Client: The target is a glutaredoxin family protein from Chloroflexota, and the binder is an antibody Fv, with VH and VL each numbered sequentially from its first residue.
Target sequence: MAADPADEVEVVLYMGTDCHLCQIARHLLLALRRSIPFRLREVEIASDPDLERRYLLEVPVIEVDGEVAAQAPVKIEAVRAAVVRARLRRAALG
Starting template: VH: EVQLVESGGGLVQPGGSLRLSCAASGFTFSKNEMNWVRQAPGKGLEWVSYISPKGSKIYYADSVKGRFTISRDNAKNSLYLQMNSLRAEDTAVYYCARDLLDYSDDPDEEGRPYWGQGTLVTVSS VL: DIVMTQSPLSLPVTPGEPASISCRSSQSLLYSDVYSLLDWYLQKPGQSPQLLIYLSSNRESGVPDRFSGSGSGTDFTLKISRVEAEDVGVYYCMQILLPYTFGQGTRLEIK

In silico complex, binder last:
């Protein structure tokens, strides 16, 4: 069933291999999603040489609808604000 | 349903060896950080060892370093602890523990154990 | 290793009264603008430990809202607004910068 357009906001978490801080960021994002809906996509940067060059020393990196919202240290309130703005944008277009 | 079931505990003499196993089910084991935690009778919790999801990063408490080896087999959904040169102070219940919640974003995952029931290791002459 | 110090180690409480448990780390546990790398666990009598609070202030699913975690950096507090009989057990703080360490535990009892 098609979801509410606002619920289609995509948050992408770029992760390094066996990255403990990335797992913590994932946990924070799952906690945030309990209160504000979005889709979470996890991307292992080792799968793409261009991503690895760009982000190897920066992971975890969080994008909201294609725009970077946080890097280490993760500012979860910045991510929340970015998700709220993206949800409002999509709802206005719906 | 998430389950972690430890086995391999028992009575062993000082200087002996023992291998603990933990069978995991109900979650994607290969995506989860895993730990061993122990508790001596009547004492507090002591973290023992950590292994990353793909096994490339491993840490030990100083009290067991050089004597214990953590490993995992992601194809068998199993976590292991090889304990060598055992001492009386290693006597404890050993818990297998998942570090993070299930990779699933299912909000009704409360009540699922992070920890197994434990297996008792007694080191006594 | 990071040393975690809990106080008090024994906490007798009258039912219905608030309770507060302190945990201090030997190093900063800051992770983000709001959260620190510290979890709180409860071990009820005869049970395996259960997670109450993660990343200093996030309440785990199914944990009653009378439990709250606060603090940042090196000083952390777990509060129970109204203690109930089912809250009896040993409370542990745990820092999650590798290698991990637990506090000594705080035994909460009904007096």
């Amino acid at each position: 069933m098609a979801a509410d357009p606002a619920d289609e906001v995509e948050v992408v978490l770029y992760m390094g291999t066996d990255c403990h801080l990335c797992q913590i960021a994932r946990h924070l994002l799952l906690a945030l999603r309990r209160s504000i809906p979005f889709r979470l996509r996890e991307v292992e940067i080792a799968s793409d040489p261009d991503l690895e060059r760009r982000y190897l020393l920066e992971v975890p990196v969080i994008e909201v609808d294609g725009e970077v919202a946080a890097q280490a240290p993760v500012k979860i309130e910045a991510v929340r604000a970015a998700v709220v703005r993206a949800r409002l944008r999509r709802a206005a277009l719906g | 349903e998430v389950q972690l079931v430890e086995s391999g505990g028992g009575l062993v003499q000082p200087g002996g060896s023992l291998r603990l196993s933990c069978a995991a089910s109900g979650f994607t084991f290969s995506k989860n950080e895993m730990n061993w935690v122990r508790q001596a009778p009547g004492k507090g919790l002591e973290w023992v060892s950590y292994i990353s999801p793909k096994g490339s990063k491993i840490y030990y408490a100083d009290s067991v370093k050089g004597r214990f080896t953590i490993s995992r087999d992601n194809a068998k959904n199993s976590l292991y602890l090889q304990m060598n040169s055992l001492r009386a102070e290693d006597t404890a219940v050993y818990y297998c523990a998942r570090d993070l919640l299930d990779y699933s974003d299912d909000p009704d995952e409360e009540g699922r154990p992070y920890w197994g029931q434990g297996t008792l290791v007694t080191v006594s002459s | 290793d990071i040393v975690m110090t809990q106080s008090p180690l024994s906490l007798p409480v009258t039912p219905g009264e608030p309770a507060s448990i302190s945990c201090r780390s030997s190093q900063s546990l800051l992770y983000s603008d709001v959260y620190s790398l510290l979890d709180w666990y409860l071990q009820k009598p005869g049970q395996s430990p259960q997670l109450l609070i993660y990343l200093s202030s996030n309440r785990e699913s199914g944990v009653p809202d009378r439990f709250s975690g606060s603090g940042s950096g090196t000083d952390f507090t777990l509060k129970i607004s109204r203690v109930e009989a089912e809250d009896v057990g040993v409370y542990y703080c745990m820092q999650i910068l590798l290698p991990y360490t637990f506090g000594q535990g705080t035994r909460l009892e009904i007096k």
Everything discussed here, structure and outcome alike, is computed: binding is predicted by scoring interfaces that a model builds, and nothing is measured.

Client: The first mutant carries VL Y31S and VL S32L. What do those residues do in the template?

Consultant: Tyr31, in CDR-L1, packs on target Leu21, Ile24, Leu28 and Val74, and its side chain hydrogen-bonds to the backbone of Leu21 and Ala25. Ser32 sits beside it, only just near Val74. The mutant is predicted to bind more weakly, so the template stays. Ser31 keeps just a trace of contact with Leu21, while Leu32 packs on Leu21 and Pro73, and the whole pose shifts. The small serine probably can't replace tyrosine's broad ring.

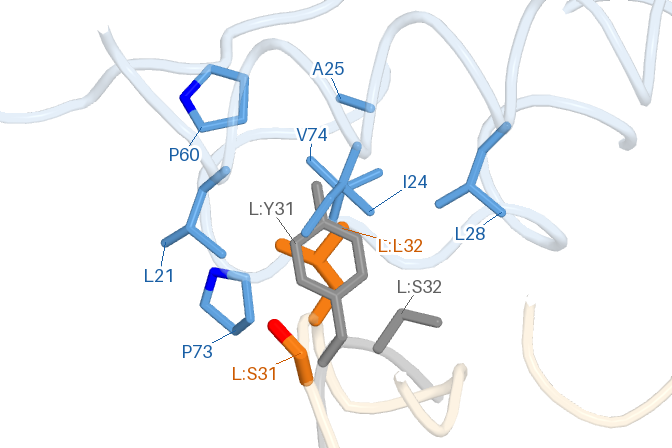
VL Y31S and S32L, old side chains gray and new ones orange, near target Leu21, Ile24, Leu28 and Val74 in blue. In every panel, a dashed line is a polar contact in that particular model; the discussion ignores those that don't recur across predictions.

Client: Next come two tryptophans, VL L37W and VL L98W. What do the leucines touch?

Consultant: Leu37, in CDR-L1, packs on target Ile24; Leu98, in CDR-L3, packs on His20. With both replaced, the modelled interaction gets much weaker, and the template is kept. The model can't place either tryptophan reliably. Such bulky side chains may simply not fit where leucines do, though the pair doesn't show which one matters more.

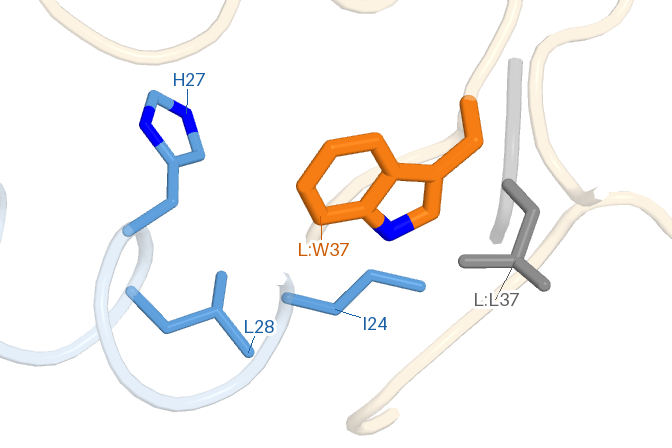
VL L37W near target Ile24, His27 and Leu28.

Client: What about VH D105Y with VL S61R?

Consultant: Asp105, in CDR-H3, makes no lasting contact in the template, and Ser61, in CDR-L2, only brushes target Arg34. This mutant is a poorer predicted binder, and the template is unchanged. That is despite a busy new residue: Tyr105 packs on target Arg26, Leu30, Arg33 and Leu40 and hydrogen-bonds to Glu42. VH Tyr103 also gains packing on Gln23. Elsewhere, VH Glu33 loses its hydrogen bond to His20 and its packing on Gln23, and VL Val34 leaves Ile76. Arg61 touches nothing steadily. The likely lesson is that new contacts don't help if they cost established ones.

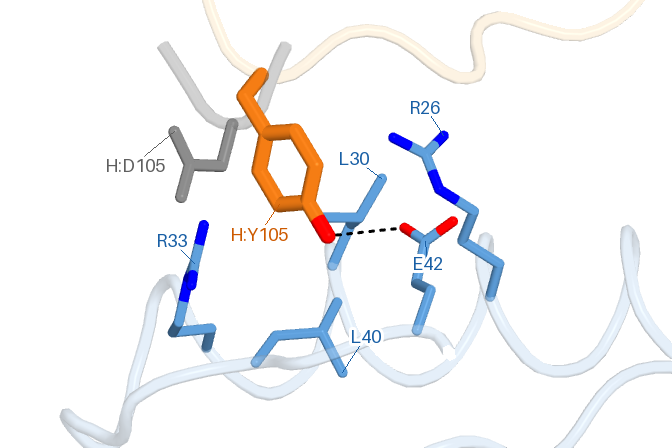
VH D105Y with target Arg26, Leu30, Arg33, Leu40 and Glu42.

Client: Then VH K31L and VL D33L, a leucine in each chain?

Consultant: Lys31, in CDR-H1, has only a marginal contact with target Gln23. Asp33, in CDR-L1, does more: it packs on Lys75, and its side chain hydrogen-bonds to the backbone of Ile76. The mutant is predicted to bind more weakly and isn't carried forward. Leu31 is as marginal as the lysine, and Leu33 has no stable target contact. Leucine can neither hydrogen-bond through its side chain nor offer a negative charge to Lys75, which plausibly explains at least part of the loss.

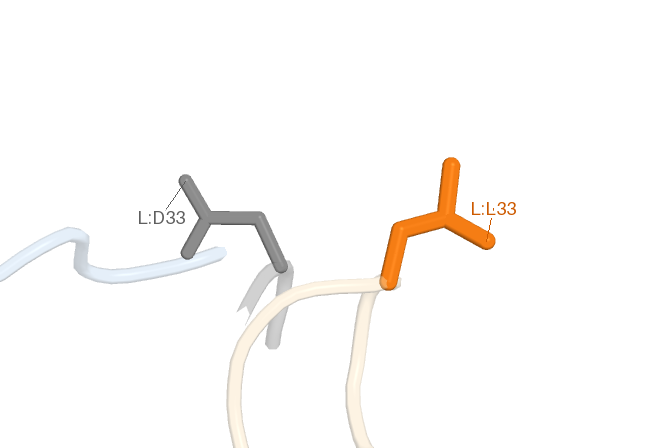
VL D33L, with the old binder laid onto the new pose; no target residue is close enough to be drawn.

Client: The next mutant pairs VH S52T with VL Y31R. What is at stake?

Consultant: Ser52, in CDR-H2, packs on target Asp18 and hydrogen-bonds to it. Tyr31 has the leucine, isoleucine and valine contacts described earlier. Here too the modelled interaction gets weaker, and the template stands. Neither new side chain is positioned with confidence, so contacts can't settle the cause. One inference is that a charged arginine suits the largely nonpolar surface under Tyr31 poorly.

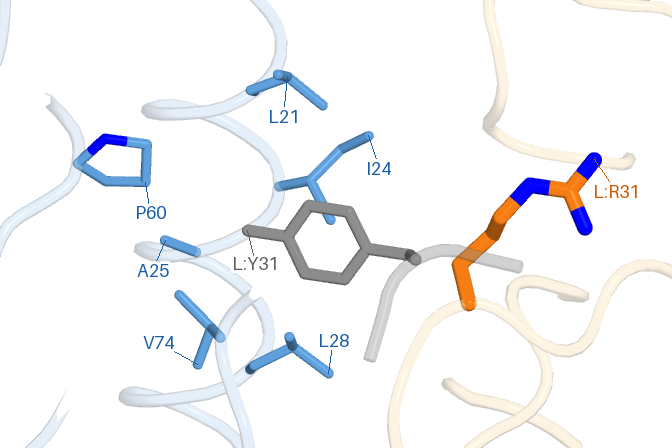
VL Y31R near target Leu21, Ile24, Ala25, Leu28 and Val74.

Client: And VH P53R together with VL E60D?

Consultant: Pro53, in CDR-H2, packs on target Asp18. Glu60, in CDR-L2, forms a salt bridge with Arg34. Predicted binding is essentially unchanged, which gives no reason to replace the template. Arg53 makes a backbone hydrogen bond to Asp18, while Asp60 loses the salt bridge, perhaps because aspartate is shorter than glutamate. Whether a gain offsets a loss, or neither edit matters much, can't be told from the pair.

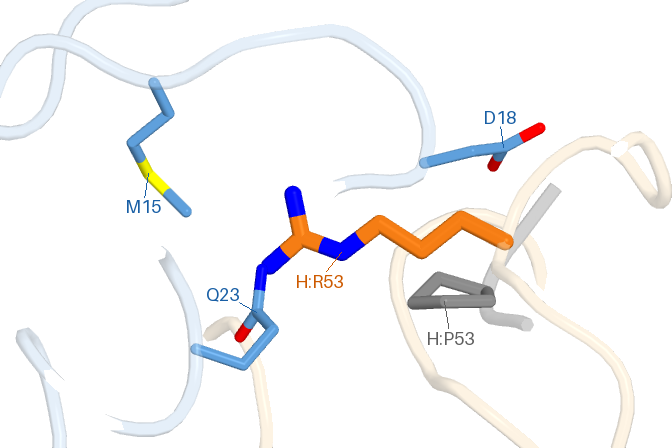
VH P53R near target Met15, Asp18 and Gln23.

Client: Now VL Y35N and VL L98Y. Where do those two sit?

Consultant: Tyr35, in CDR-L1, packs on target Leu28 and Ile76, and Leu98 packs on His20. The mutant is a poorer predicted binder, so the template remains. Tyr98 still packs on His20, but Asn35 scarcely reaches Leu28 and Ile76. VL Asp33 loses its hydrogen bond to the backbone of Ile76, Val34 loses its packing there, and VH Tyr103 gains Leu30. A small polar asparagine is likely a weak substitute for an aromatic ring against nonpolar neighbours.

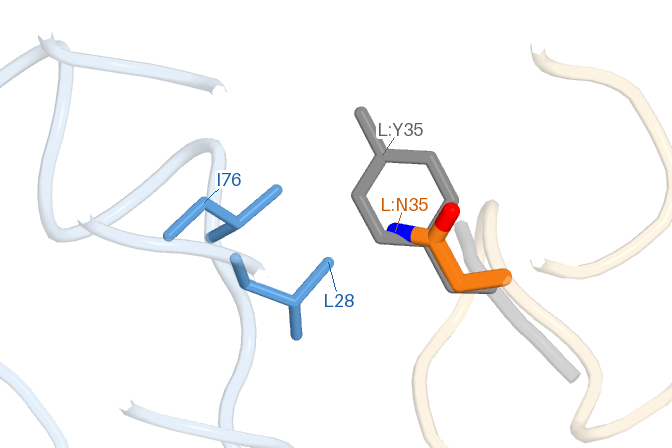
VL Y35N beside target Leu28 and Ile76.

Client: Next, two asparagines side by side: VH S52N and VH P53N.

Consultant: In the template both residues pack on target Asp18, and Ser52 also hydrogen-bonds to it. The mutant is predicted to bind far more weakly, and the template is retained. The model has no settled position for either asparagine. Asparagine can hydrogen-bond in principle, so the contacts don't explain the size of the drop.

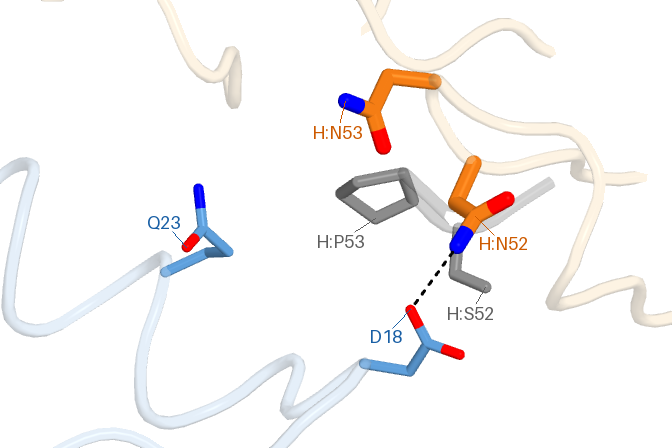
VH S52N and P53N near target Asp18 and Gln23.

Client: What happens with VH K54R and VH L100F?

Consultant: Lys54, in CDR-H2, packs on target Thr17 and Asp18 and makes a backbone hydrogen bond to Asp18. Leu100, in CDR-H3, packs on His27. This mutant is predicted to bind more tightly, and both edits enter the template. Arg54 repeats every contact of the lysine, while Phe100 has no steady one. VH Ser104 gains a backbone hydrogen bond to Arg26, and the side chain of VL Ser32 gains one to the backbone of Ile76. Arginine keeps the positive charge beside Asp18, which fits the preserved contacts, but the source of the gain isn't isolated.

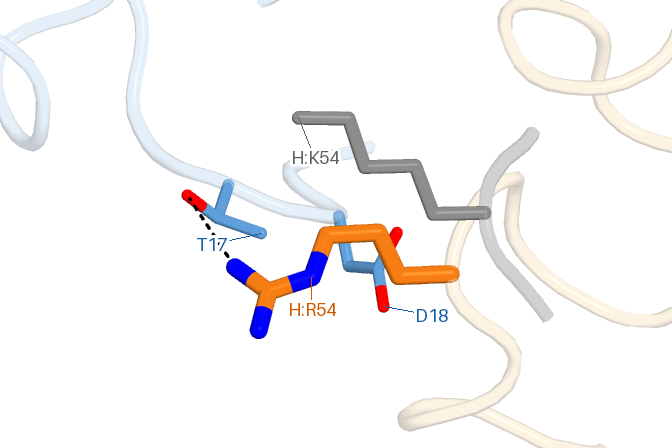
VH K54R with target Thr17 and Asp18.

Client: On that template, what do VL L30V and VL L37M do?

Consultant: Leu30, in CDR-L1, has no steady target contact, and Leu37 packs on target Ile24. The mutant is a better predicted binder, so these two edits are carried forward as well. Met37 still packs on Ile24, and Val30 is as uninvolved as the leucine. Elsewhere, VL Ile96 loses its backbone hydrogen bond to His20, and Tyr100 its packing there. Methionine plausibly suits the spot because it stays nonpolar, but the listed contacts don't account for the improvement.

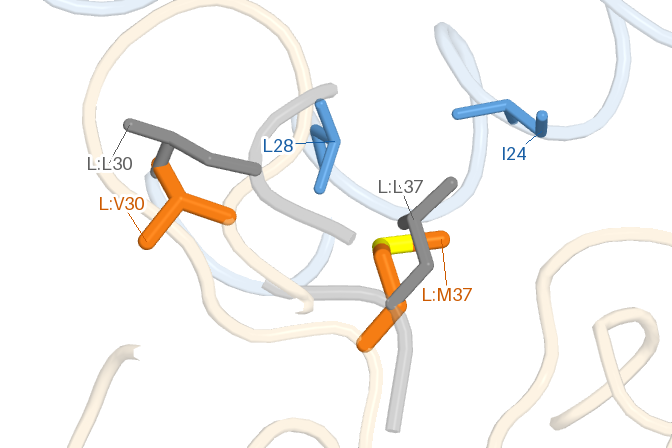
VL L37M and L30V near target Ile24 and Leu28.

Client: Then VH L101F and VH Y103E, both in CDR-H3?

Consultant: In the current template Leu101 packs on target Gln23, Ile24 and His27, while Tyr103 has a faint contact with Arg26. The modelled interaction gets weaker, and neither edit is kept. Phe101 packs on Arg26 instead, and Glu103 is no closer to Arg26 than the tyrosine. There are gains: VH Arg54 forms a salt bridge with Glu44, Phe100 packs on His27, and VL Tyr31 packs on Val74. They apparently don't repay the contacts that Leu101 gives up.

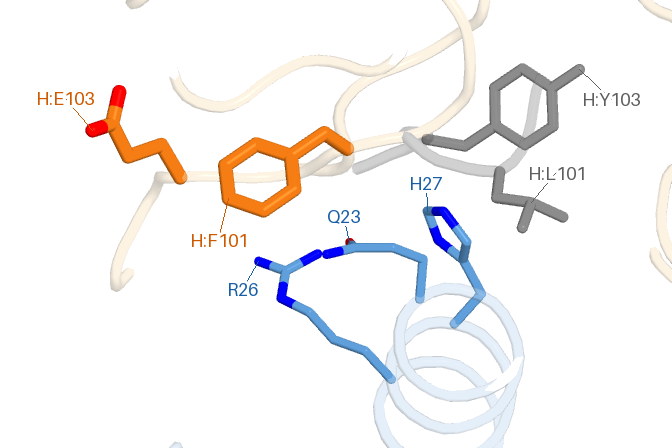
VH L101F and Y103E, with the old binder laid onto the new pose, near target Gln23, Arg26 and His27.

Client: Next, VH D102G and VL Y35F.

Consultant: Asp102, in CDR-H3, lies at the edge of contact with target Arg26. Tyr35 now packs on Leu28, Ala31 and Ile76. The mutant is predicted to bind more tightly, and both edits join the template. Phe35 packs on the same three residues, and Gly102 stays at the edge of Arg26. The one listed loss is a backbone hydrogen bond from VL Arg59 to Arg34. Phenylalanine keeps the ring and drops the hydroxyl, which may suit nonpolar neighbours, though the glycine could contribute too.

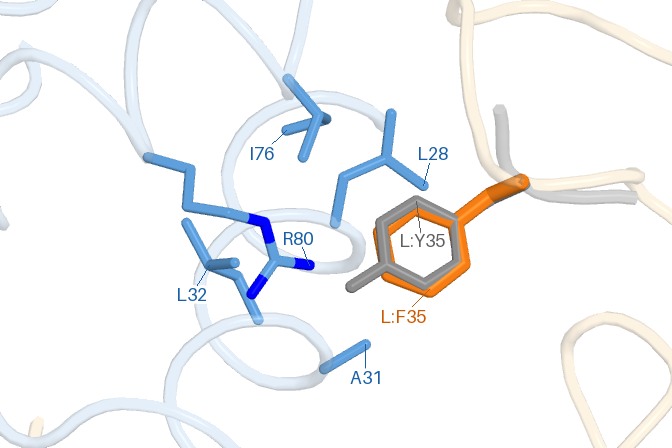
VL Y35F with target Leu28, Ala31 and Ile76.

Client: How about VH E110L with VL L55M?

Consultant: Glu110, in CDR-H3, packs on target Leu30, and Leu55, in CDR-L2, packs on His27 and Leu28. This is a much poorer predicted binder, and the template holds. Leu110 packs on both His27 and Leu30, but Met55 keeps only His27. VH Asp106 and Glu109 gain backbone hydrogen bonds to Arg26, while Gly55 loses its own to Asp18 and Leu101 its packing on Gln23. Removing a negative charge near the target's arginines may hurt, but that is only an inference.

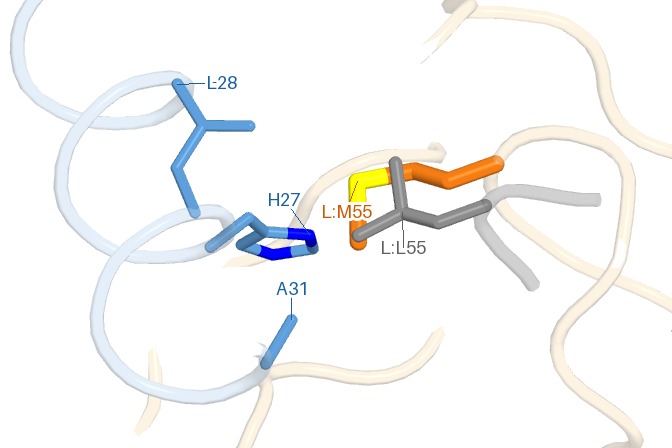
VL L55M near target His27, Leu28 and Ala31.

Client: And VH D108Y with VL Y31A?

Consultant: Asp108, in CDR-H3, forms a salt bridge with target Arg33. Tyr31 packs on Ile24 and Leu28 in this template. The mutant is predicted to bind far more weakly, so nothing changes in the template. Neither Tyr108 nor Ala31 has a stable target contact. Tyrosine has no negative charge for Arg33, and alanine has little surface to pack, so both edits may contribute.

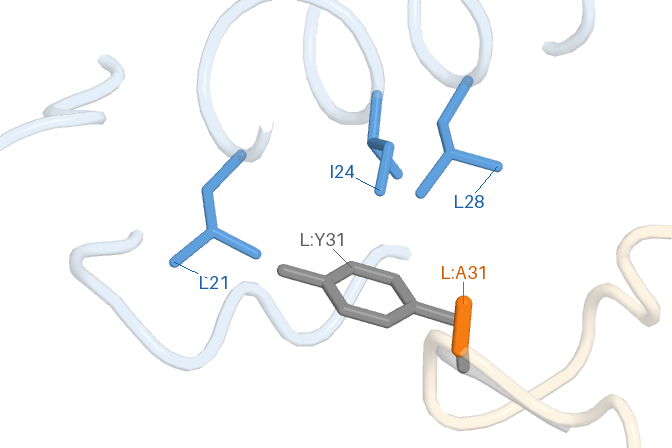
VL Y31A near target Leu21, Ile24 and Leu28.

Client: Next, VH L101H and VL N58Y.

Consultant: Leu101 now packs on target His20, Gln23, Ile24 and His27, with a backbone hydrogen bond to His27. Asn58, in CDR-L2, is barely within reach of Arg34. The modelled interaction gets much weaker, and the template survives. His101 only grazes Arg26 and His27, and Tyr58 finds no steady partner. VH Arg54 gains a salt bridge with Glu44, and VL Ile96 and Tyr100 regain their His20 contacts. A polar histidine is probably a poor stand-in for leucine here.

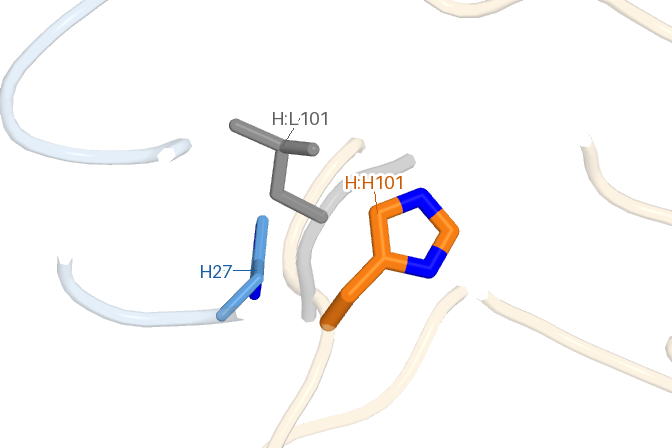
VH L101H, with the old binder laid onto the new pose, near target His27.

Client: What of VL Y31L and VL S32K?

Consultant: Tyr31 still packs on target Ile24 and Leu28, and the side chain of Ser32 hydrogen-bonds to the backbone of Val74. Predicted binding falls sharply, and the edits are dropped. Neither new side chain has a dependable position. Leu31 is nonpolar but lacks the aromatic ring, which suggests that greasiness alone isn't enough, although Lys32 may share the blame.

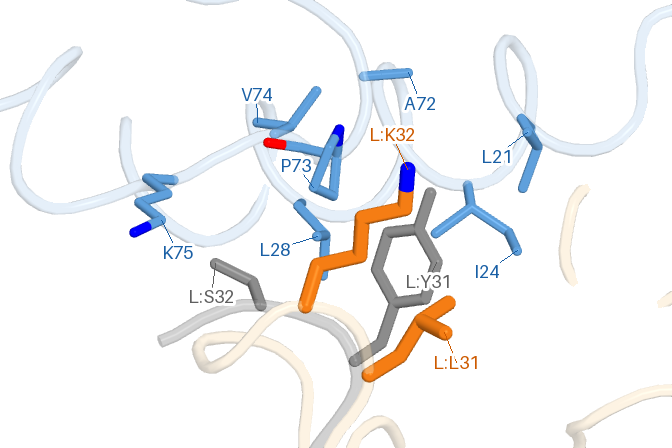
VL S32K and Y31L, laid onto the earlier design's pose, near target Ile24, Leu28, Val74 and Lys75.

Client: Now VH S56K and VH L101V.

Consultant: Ser56, in CDR-H2, packs on target Asp18 and hydrogen-bonds to it through both backbone and side chain. Leu101 has the four packing partners just described. The mutant is predicted to bind far more weakly, leaving the template as it is. Lys56 packs on Thr17 and Asp18 but keeps only the backbone hydrogen bond. Val101 loses His20 and keeps the rest. VH Glu110 gains packing on His27 and a salt bridge with Arg34, and VL Tyr31 gains Val74; VL Asp33, Phe35 and Leu55 each lose a contact. So many contacts survive that they don't explain so large a drop.

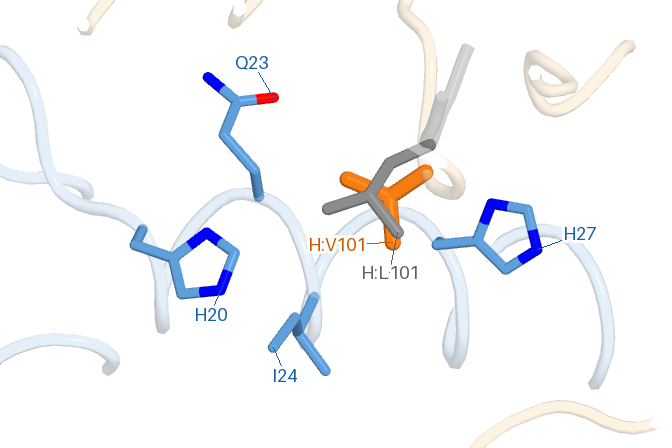
VH L101V with target His20, Gln23, Ile24 and His27.

Client: And VH S56Y with VL Y31R?

Consultant: The template residues are the same Ser56 at Asp18 and Tyr31 on Ile24 and Leu28. This mutant is also a far poorer predicted binder, and the template stays. The model can't settle either new side chain. Tyrosine is much larger than serine and may crowd Asp18, but the paired edit at Tyr31 could weigh as much.

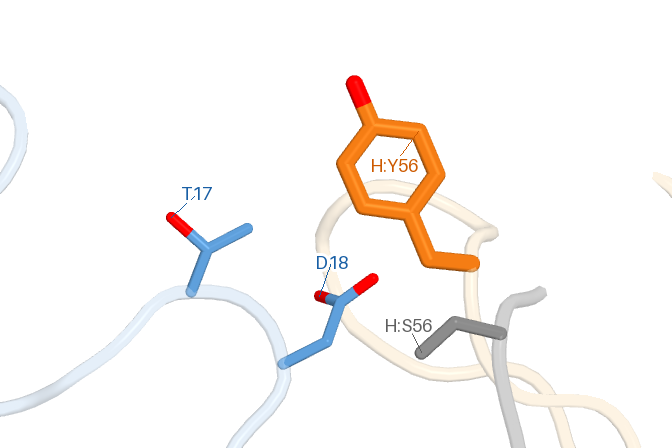
VH S56Y near target Thr17 and Asp18.

Client: So which design finishes as the best?

Consultant: It is the template carrying VH K54R, L100F and D102G with VL L30V, Y35F and L37M. It is predicted to bind far more tightly than the start, with moderate confidence in its modelled interface.
Final sequence: VH: EVQLVESGGGLVQPGGSLRLSCAASGFTFSKNEMNWVRQAPGKGLEWVSYISPRGSKIYYADSVKGRFTISRDNAKNSLYLQMNSLRAEDTAVYYCARDFLGYSDDPDEEGRPYWGQGTLVTVSS VL: DIVMTQSPLSLPVTPGEPASISCRSSQSLVYSDVFSMLDWYLQKPGQSPQLLIYLSSNRESGVPDRFSGSGSGTDFTLKISRVEAEDVGVYYCMQILLPYTFGQGTRLEIK

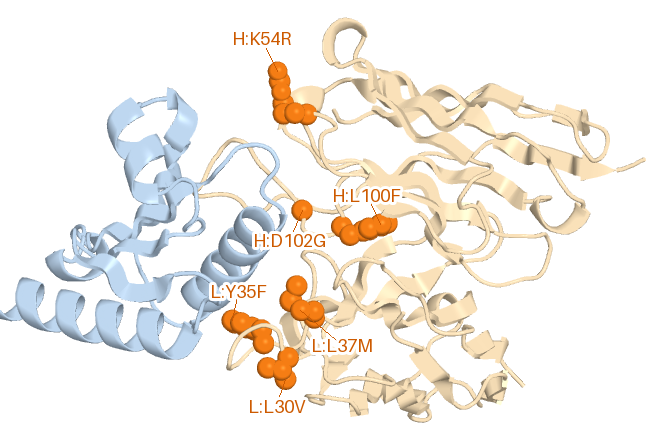
The whole final complex, target pale blue and binder pale orange, with the side chains that differ from the start as orange spheres.

Client: What does this target want from a binder?

Consultant: The predictions favor three matched regions, with one caution: every mutant carries two edits, so no position is tested alone.

At target Thr17 and Asp18, CDR-H2 carries the contact. They favor small serines at VH 52 and 56 and a positive charge at 54, where lysine and arginine make the same contacts. Avoid asparagine or threonine at 52, and lysine or tyrosine at 56.

Along the helix from His20 to Ala31, and at nearby Ile76, they favor nonpolar and aromatic side chains: leucine at VH 101, tyrosine at VL 31, phenylalanine at VL 35 and methionine at VL 37. Phenylalanine, histidine and valine at VH 101 all come with weaker predictions, as do serine, arginine, alanine and leucine at VL 31. Avoid asparagine at VL 35, and be wary of tryptophan at VL 37 and 98.

Near the target's arginines and Lys75, acidic residues look worth keeping: VH Asp108 for Arg33, VL Asp33 for Lys75 and the backbone beside it, and, more tentatively, VH Glu110. VL Glu60 seems less critical, since the mutant that loses its salt bridge is predicted to bind about equally well.

Finally, count what an edit costs as well as what it adds: several mutants gain contacts and are still predicted to bind more weakly.